# Substitutions in an antibody Fv against a RelE/ParE family toxin

An antibody binding this site on a bacterial RelE/ParE family toxin, part of a type II toxin-antitoxin system, meets several kinds of chemistry at once. Nonpolar side chains lie beside glycine-containing loops with exposed backbone and a group of basic residues. Covering nonpolar surface is generally favorable, but burying a polar group is costly unless a new partner replaces the water it loses.

Target sequence: MKKIRAVFYKTTGGIEPVREFLKEHSAPDKRIVGADIATVEFGWPIGMPTCKPLGEGLWEVRSNISDGRIVRIIFCIINGQMILLHGFIKKDRKTPKVDLDLAKHRKKELQ

Starting Fv: VH: EVTLKESGPALVKPTQTLTLTCTFSGFSLSDEQISVGWIRQPPGKALEWLANIWWNDSKNYNPSLKNRLTISKDTSKNQVVLTMTNMDPVDTATYYCARIYERVPDVWGQGTMVTVSS VL: DIQMTQSPSSLSASVGDRVTITCLASEDIEDMLAWYQQKPGKAPKLLIYAADNLQSGVPSRFSGSGSGTDYTLTISSLQPEDFATYYCQQYYQFPWTFGGGTKVEIK

A model of the two together, with the target as the first chain:
């Protein structure tokens, strides 16, 4: 049924940063993000506009939410799982270096 | 070192089915960052992407080829197979297999020329 | 489908010349563009990915630039071994598509 399954990255302290990031948003906005994640789960390896390769084994799923904002969630794929590493909001199309570097660090921990 | 090699018939008659095998080494299809795909080039013309296959057996096909394509893999043999039905003289081309790393064909096989004629 | 339009279709240049090849995408491809070199009778060779990243082992005289829909491959000082056809390719969305090619002939 699903091609890959989304799971939350968990810090050594037990925090799931993407889950906490999503809690900051309204129920309608969270529903949009959840639907876009599900689209990747069922349709992998889906292309733009939903999913963009970032290099070095990293990918980004994008969600257009309220007030013209774009939620971006960086993930990797390990053992057939879509591991949600980092979530942020930026209007720029390019992924900021700071956000990319954080995701790279978290991916490295899983390896 | 990563290598890919195409094998299959050099000559196919119109309406027949073409089967091409890509045998590769230096990487595994179990790698979640990699797919293997097929690209063709008619003599003197531009490149055309055909299909690719991922570690989880997900597949992408060029929609312009009207479901004529089937791609499959045997991970234990390091092989990917392309089948193309109802061949026509316009399908005469060099067929390449390639390693695709995060959507970019970064290593190509040498190609195999397939001629479709009576 | 995203169309990739290359120009010029062919050009002639002397060794040492600066050569510029352009690639226009029919929609914004967010720098997900690759450049290939193909010599006669051989498979394409990846030169540049992500619009401006030089592939390992490719001479530094090759460079890529551009954004959005407009992309450029530059050869800063053409060498005899650079005689080839060059292709751009978008990998923004399926189906992946290639430009029509630019044949570079050395005088």
């Amino acid at each position: 049924m699903k091609k890959i399954r989304a799971v939350f990255y968990k810090t050594t302290g037990g925090i799931e940063p993407v889950r906490e990031f999503l809690k900051e948003h309204s129920a309608p906005d969270k529903r949009i993000v959840g639907a876009d994640i599900a689209t990747v789960e069922f349709g992998w390896p889906i292309g733009m506009p939903t999913c963009k390769p970032l290099g070095e084994g990293l990918w980004e799923v994008r969600s257009n939410i309220s007030d013209g904002r774009i939620v971006r969630i960086i993930f990797c794929i390990i053992n057939g799982q879509m591991i949600l590493l980092h979530g942020f909001i930026k209007k720029d199309r390019k992924t900021p270096k700071v956000d990319l570097d954080l995701a790279k660090h978290r991916k490295k921990e899983l390896q | 070192e990563v290598t890919l090699k195409e094998s299959g018939p050099a000559l196919v008659k119109p309406t027949q089915t073409l089967t091409l095998t890509c045998t590769f080494s230096g990487f595994s299809l179990s790698d979640e960052q990699i797919s293997v795909g097929w690209i063709r080039q008619p003599p003197g013309k531009a490149l055309e992407w055909l299909a690719n296959i991922w570690w989880n057996d997900s597949k992408n096909y060029n929609p312009s080829l009207k479901n004529r394509l089937t791609i499959s893999k045997d991970t234990s043999k390091n092989q990917v197979v392309l089948t193309m039905t109802n061949m026509d003289p316009v399908d005469t081309a060099t067929y390449y297999c390639a390693r695709i790393y995060e959507r970019v064909p970064d290593v190509w096989g040498q190609g195999t020329m397939v001629t479709v004629s009576s | 489908d995203i169309q990739m339009t290359q120009s010029p279709s062919s050009l002639s240049a002397s060794v040492g010349d600066r050569v510029t090849i352009t690639c226009l995408a029919s929609e914004d491809i967010e720098d997900m563009l690759a450049w290939y070199q193909q010599k006669p009778g051989k498979a394409p060779k990846l030169l540049i990915y992500a619009a401006d990243n030089l592939q390992s082992g490719v001479p530094s005289r090759f460079s890529g630039s551009g954004s959005g829909t407009d992309y450029t491959l530059t050869i800063s000082s053409l060498q005899p071994e650079d005689f080839a056809t060059y292709y751009c390719q978008q990998y923004y969305q399926f189906p992946w598509t290639f430009g029509g090619g630019t044949k570079v002939e050395i005088k």

All structures here are modeled, and every effect on binding is a prediction, not a measurement. Residues are numbered sequentially along each chain, without an antibody numbering scheme. Each mutant is made from and compared with the incumbent, the best design so far, which is initially the starting Fv.

## Heavy N56Y + light E30W

When heavy N56Y + light E30W is introduced, predicted binding declines sharply. In the incumbent, heavy Asn56 hydrogen-bonds to the backbone of target Lys3, and light Glu30 forms salt bridges with target Lys52, Arg62 and Arg93. The mutant cannot be placed reliably on the toxin. Tryptophan offers those basic residues no countercharge, a plausible cost, although the bulkier tyrosine may contribute.

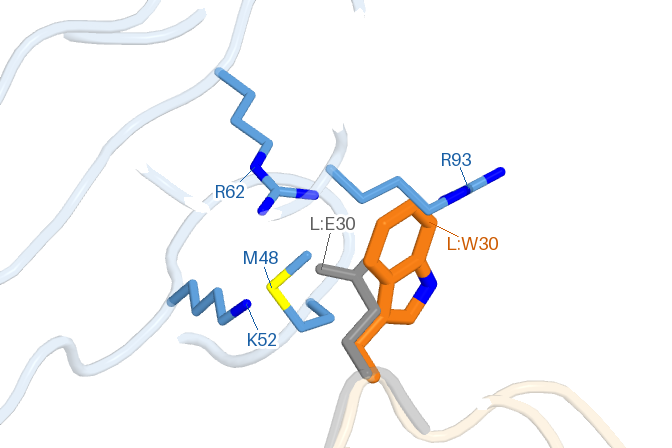
Light E30W is overlaid on the incumbent's pose near target Met48, Lys52, Arg62 and Arg93, with the old side chain gray, the new one orange and target residues blue. Throughout, dashed lines are the polar contacts of just the one model drawn; only those that persist from model to model count as bonds in the text.

## Heavy R103D + light E30M

Against the incumbent, the heavy R103D + light E30M mutant loses heavily on predicted affinity. Heavy Arg103, in CDR-H3, lies against target Pro53 and Trp59 and hydrogen-bonds to the backbone of target Pro45 and Ile46. No dependable pose emerges, but aspartate seems too short and polar for that surface, and methionine cannot keep the light-chain glutamate's salt bridges.

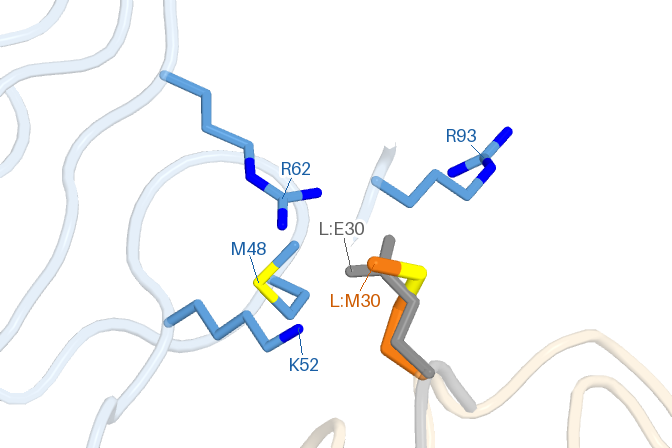
Light E30M is overlaid on the incumbent's pose beside target Met48, Lys52, Arg62 and Arg93.

## Heavy Q33E + heavy R103E

If heavy Q33E + R103E were made, binding would be expected to suffer severely. Heavy Gln33 rests against target Gly57, and heavy Arg103 reaches the target backbone. The new contacts are uncertain, but carboxylates cannot donate hydrogen bonds to backbone carbonyls and may be costly to bury here.

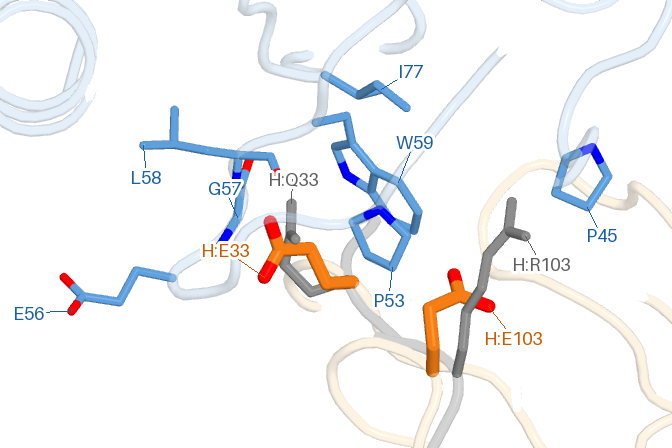
Heavy Q33E + R103E is overlaid on the incumbent's pose near target Pro45, Pro53, Gly57 and Trp59.

## Heavy Y101F + light E30A

With heavy Y101F + light E30A, predicted binding falls steeply. Heavy Tyr101 has no persistent target contact, whereas alanine removes the charge of light Glu30. Lost salt bridges are the simpler explanation, but the mutant has no trustworthy pose, and a role for the tyrosine hydroxyl remains possible.

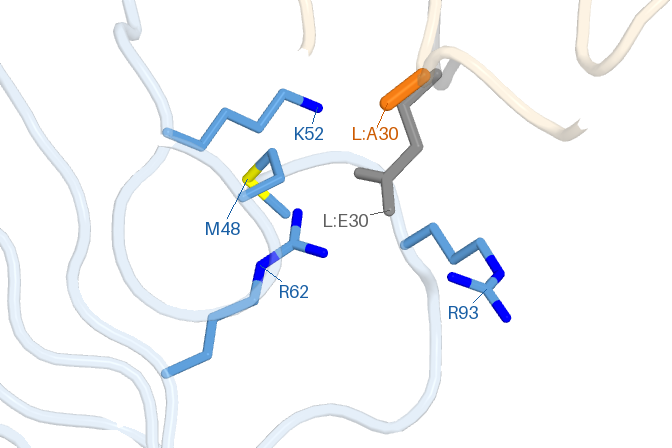
Light E30A is overlaid on the incumbent's pose with target Met48, Lys52, Arg62 and Arg93.

## Heavy D31N + light M32P

The heavy D31N + light M32P mutant loses to the incumbent on computed affinity. Heavy Asp31 makes no lasting contact, but light Met32 lies across target Met48, Lys52 and Pro53. Proline has less reach and constrains the backbone, so it may disturb CDR-L1, although the model is too uncertain to show this.

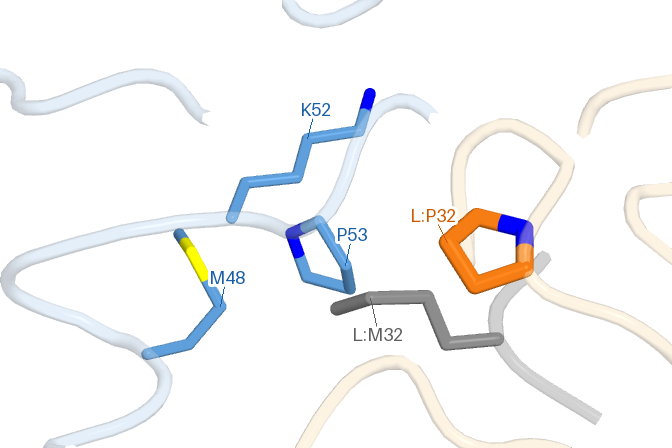
Light M32P is shown with target Met48, Lys52 and Pro53.

## Heavy E32D + heavy W55F

Were heavy E32D + W55F made, binding would be expected to weaken. Heavy Glu32 runs along target Ile77, Ile78 and Asn79, hydrogen-bonding to the backbone of target Asn79 and Gly80. Heavy Trp55 covers target Ile4, Trp44 and Ile77. Both replacements keep their chemical class but shrink, which suggests that reach matters, though the mutant's placement is unresolved.

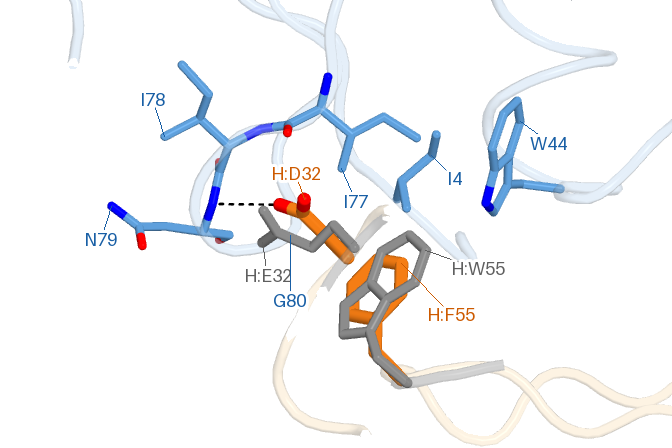
Heavy E32D + W55F is shown with target Ile4, Trp44 and Ile77 through Gly80.

## Heavy Q33Y + heavy S58D

When heavy Q33Y + S58D enters the incumbent, modeled binding declines. Heavy Ser58 hydrogen-bonds to the backbone of target Trp44 and sits against target Pro45. Aspartate lacks its hydroxyl donor, and tyrosine may crowd target Gly57. Without a reliable complex, both ideas remain conjecture.

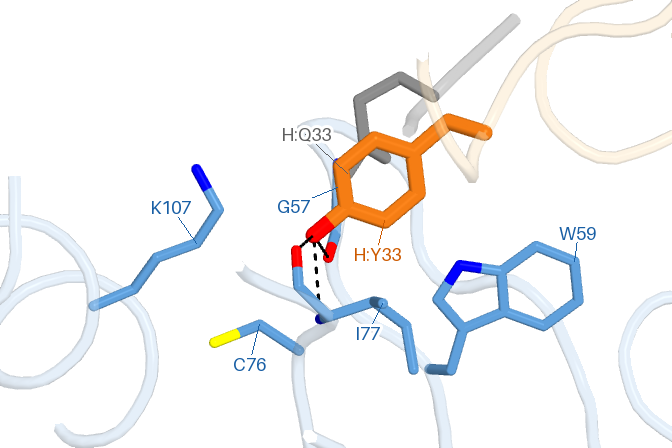
Heavy Q33Y is shown with target Gly57, Trp59, Cys76, Ile77 and Lys107.

## Heavy E32D + heavy S58R

Against the incumbent, heavy E32D + S58R loses by a wide margin on predicted affinity. No convincing arrangement is found. Aspartate may fall short of the backbone at target Asn79 and Gly80, while arginine may be too large for the serine's place beside target Pro45.

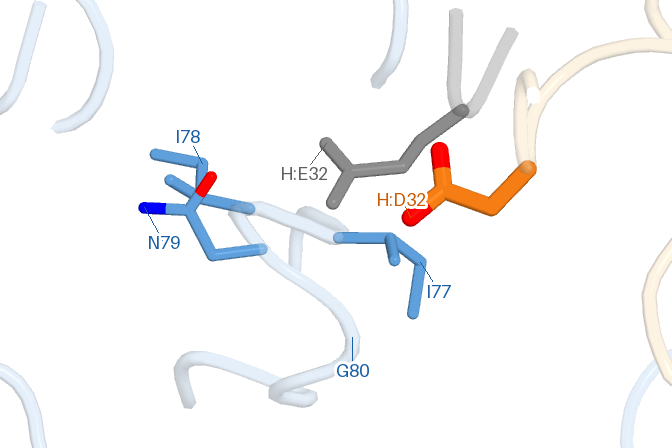
Heavy E32D is shown beside target Ile77, Ile78, Asn79 and Gly80.

## Heavy S58Y + light M32Q

If heavy S58Y + light M32Q were made, binding is predicted to be badly compromised. A large ring replaces the serine beside target Trp44, and a polar amide replaces the methionine against target Met48 and Pro53. Crowding and poorer nonpolar contact are both plausible, but the geometry is undetermined.

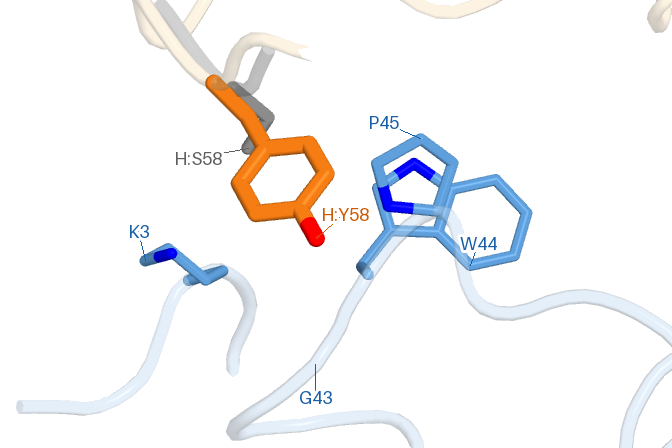
Heavy S58Y is shown with target Lys3, Gly43, Trp44 and Pro45.

## Heavy E32D + heavy Q33V

On introducing heavy E32D + Q33V, computed binding drops markedly. These neighboring CDR-H1 side chains both shorten, possibly withdrawing from target Asn79 and Gly57, and valine also gives up side-chain hydrogen bonding. The model settles on no clear pose, and the two effects cannot be separated.

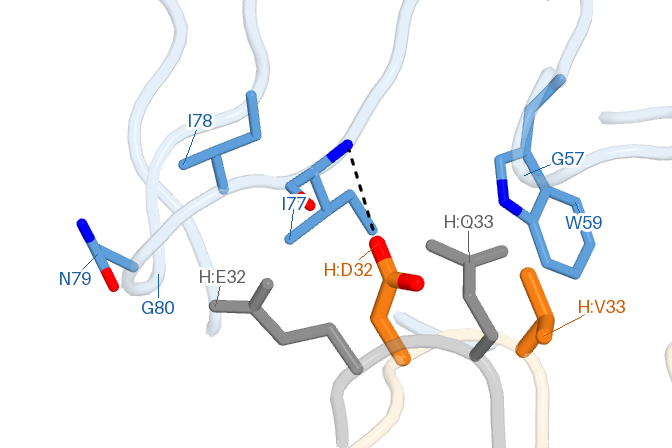
Heavy E32D + Q33V is shown with target Gly57, Trp59 and Ile77 through Gly80.

## Heavy W55H + heavy R103L

The heavy W55H + R103L mutant roughly ties the incumbent on predicted affinity and is not carried forward. Heavy His55 only grazes target Trp44. Heavy Leu103 loses the arginine's backbone hydrogen bonds but still covers target Pro53 and Trp59, suggesting that positive charge is dispensable there.

Hydrogen bonds also shift elsewhere, perhaps in compensation. Heavy Glu32 and Asn56 gain bonds to target Trp44, and heavy Gln33 to target Trp59. Meanwhile heavy Glu32, Ser58 and Glu102 lose bonds to target Asn79, Trp44 and Glu56, respectively.

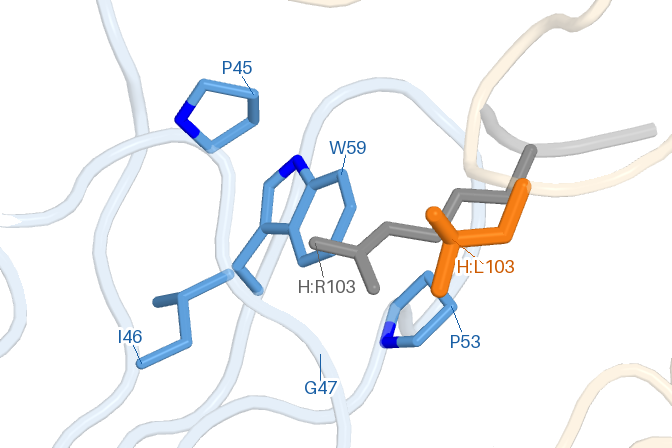
Heavy R103L is shown with target Pro45, Ile46, Gly47, Pro53 and Trp59.

## Heavy R103G + light D31L

Making heavy R103G + light D31L would be expected to impair binding greatly. Unlike leucine, glycine at heavy position 103 leaves nothing to cover target Pro53 and Trp59. The light-chain substitution removes the acid that pairs with target Lys94. Either loss could matter, and no credible pose distinguishes them.

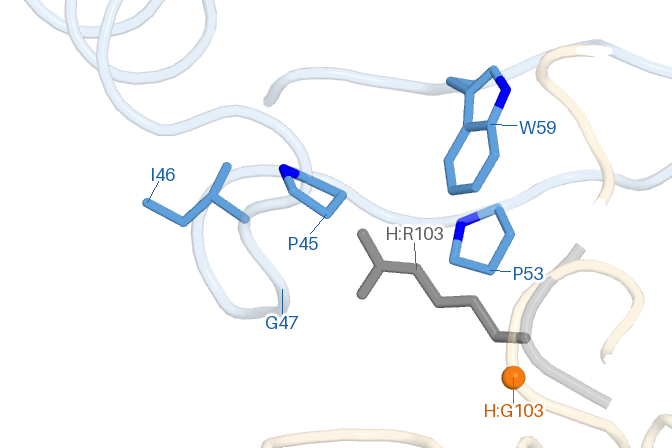
Heavy R103G is overlaid on the incumbent's pose near target Pro45, Ile46, Pro53 and Trp59.

## Heavy E32L + heavy N60I

When heavy E32L + N60I is introduced, predicted binding holds about steady, and the incumbent stays. Heavy Leu32 keeps contact with target Ile77 but lacks the glutamate's hydrogen bonds. Heavy Ile60 settles against target Ile46, whereas asparagine only brushes target Pro45. Among other shifts, heavy Trp54 also reaches target Ile46, light Asp52 pairs with target Lys94, and heavy Trp55 leaves target Ile4. Gains and losses appear to cancel.

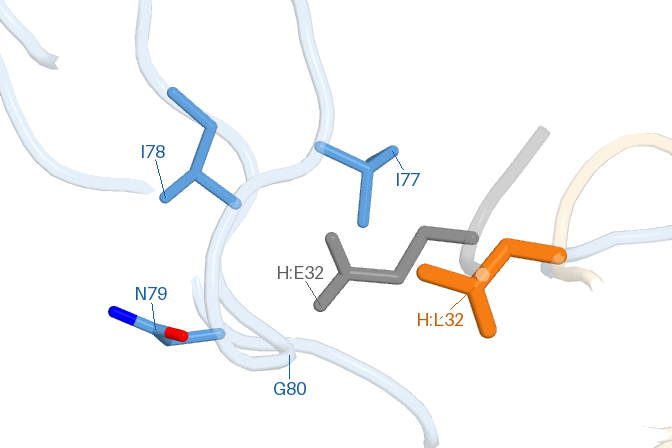
Heavy E32L is shown beside target Ile77, Ile78, Asn79 and Gly80.

## Heavy E32L + heavy E102T

Against the incumbent, heavy E32L + E102T falls far behind on computed affinity. Heavy Glu102 lies on target Gly55 and hydrogen-bonds to the backbone of target Glu56 and Gly57. Because heavy E32L is tolerated alongside N60I, suspicion falls on the short threonine. However, Ile60 may mask a cost of the leucine, and this mutant's pose is unreliable.

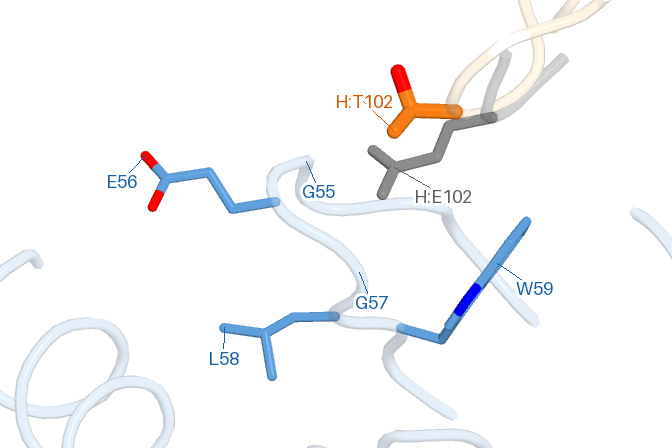
Heavy E102T is overlaid on the incumbent's pose along target Gly55 through Trp59.

## Heavy E102Q + heavy R103W

If heavy E102Q + R103W were made, binding would be expected to improve greatly, and this mutant becomes the incumbent. Heavy Gln102 keeps the hydrogen bonds to target Glu56 and Gly57, adds others to the backbone of target Gly55 and Leu58, and extends its packing to target Pro53, Gly57 and Trp59. An amide both donates and accepts hydrogen bonds, which probably suits exposed backbone better than a carboxylate does.

Heavy Trp103 gives up the arginine's hydrogen bonds but spreads over target Ile46, Gly47, Pro53 and Trp59. Nearby, heavy Tyr101 now bonds to the backbone of target Gly57, and light Tyr91 meets target Pro53. Both substitutions may lower the cost of burying charge, and neither can be credited alone.

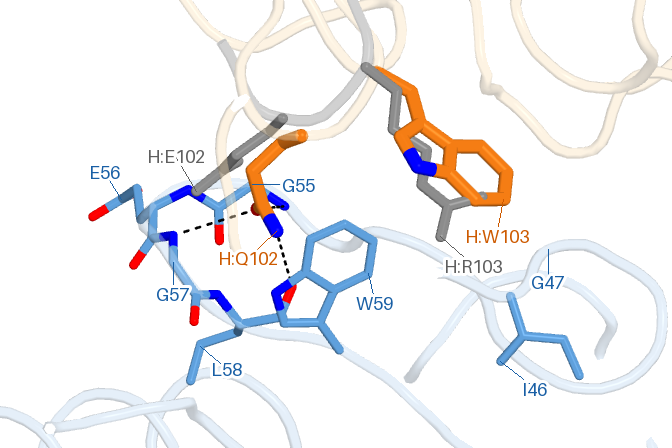
Heavy E102Q + R103W is shown with target Ile46, Gly47 and Gly55 through Trp59.

## Heavy Q33D + light W96L

When heavy Q33D + light W96L is added to the new incumbent, predicted binding improves, and both substitutions are carried forward. Beforehand, heavy Gln33 hydrogen-bonds to target Trp59 and touches target Ile77. Aspartate keeps that bond, plausibly as a good acceptor for the indole NH, and rests against target Gly57 instead. Heavy Trp103 exchanges contact with target Gly47 for Pro45. Light position 96 has no stable target contact before or after, so the contacts do not fully explain the gain.

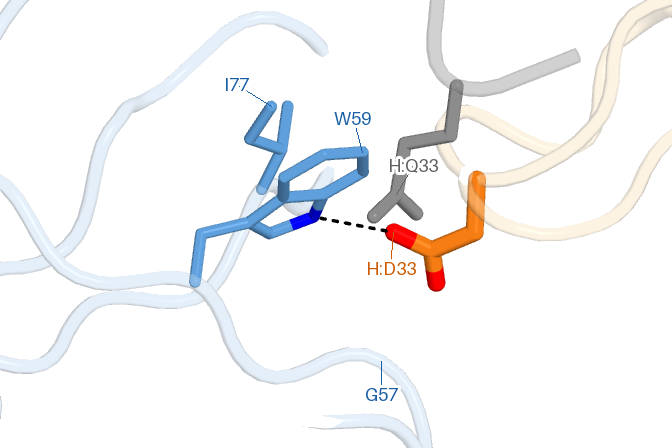
Heavy Q33D is shown with target Gly57, Trp59 and Ile77.

## Heavy Q102S + light D28R

Against this incumbent, the heavy Q102S + light D28R mutant loses heavily on predicted affinity and is set aside. Serine probably cannot span the backbone from target Gly55 to Leu58 as glutamine does. Light Asp28 forms a salt bridge with target Arg93, which arginine could turn into repulsion. The complex is too uncertain to apportion the loss.

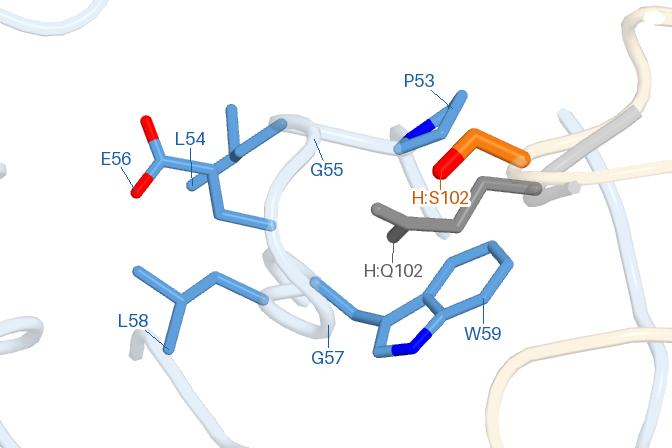
Heavy Q102S is shown along target Pro53 through Trp59.

## Heavy Q33D + heavy E102Q + heavy R103W + light W96L

The best design overall carries these four substitutions. Its interface is modeled with confidence, and its predicted binding is far better than that of the starting Fv.

Final Fv: VH: EVTLKESGPALVKPTQTLTLTCTFSGFSLSDEDISVGWIRQPPGKALEWLANIWWNDSKNYNPSLKNRLTISKDTSKNQVVLTMTNMDPVDTATYYCARIYQWVPDVWGQGTMVTVSS VL: DIQMTQSPSSLSASVGDRVTITCLASEDIEDMLAWYQQKPGKAPKLLIYAADNLQSGVPSRFSGSGSGTDYTLTISSLQPEDFATYYCQQYYQFPLTFGGGTKVEIK

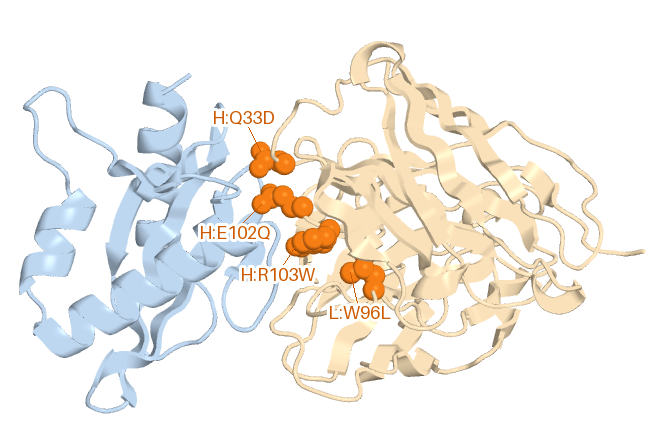
The whole final complex is shown with the target pale blue, the binder pale orange and the side chains that differ from the start as orange spheres.

Because every mutant changes two residues, preferences at single positions are inferences. At the center, the predictions favor a long, neutral amide at heavy position 102 for the target backbone from Gly55 to Leu58, paired with a broad aromatic ring at heavy 103 over target Pro45, Pro53 and Trp59. A short hydrogen-bond acceptor at heavy 33 also suits target Trp59, at least alongside light Leu96.

Around this center, they favor keeping heavy Ser58 small, light Met32 flexible and nonpolar, and light Asp28 and Glu30 acidic, facing target Arg93, Lys52 and Arg62. Heavy Glu32 and Trp55 cover the region around target Ile77, although leucine and histidine, respectively, are tolerated in particular pairings. The predictions argue against short side chains at heavy 102, acids or glycine at heavy 103, aspartate at heavy 32, bulk or charge at heavy 58, and removal of the light-chain acids that meet the toxin's basic patch.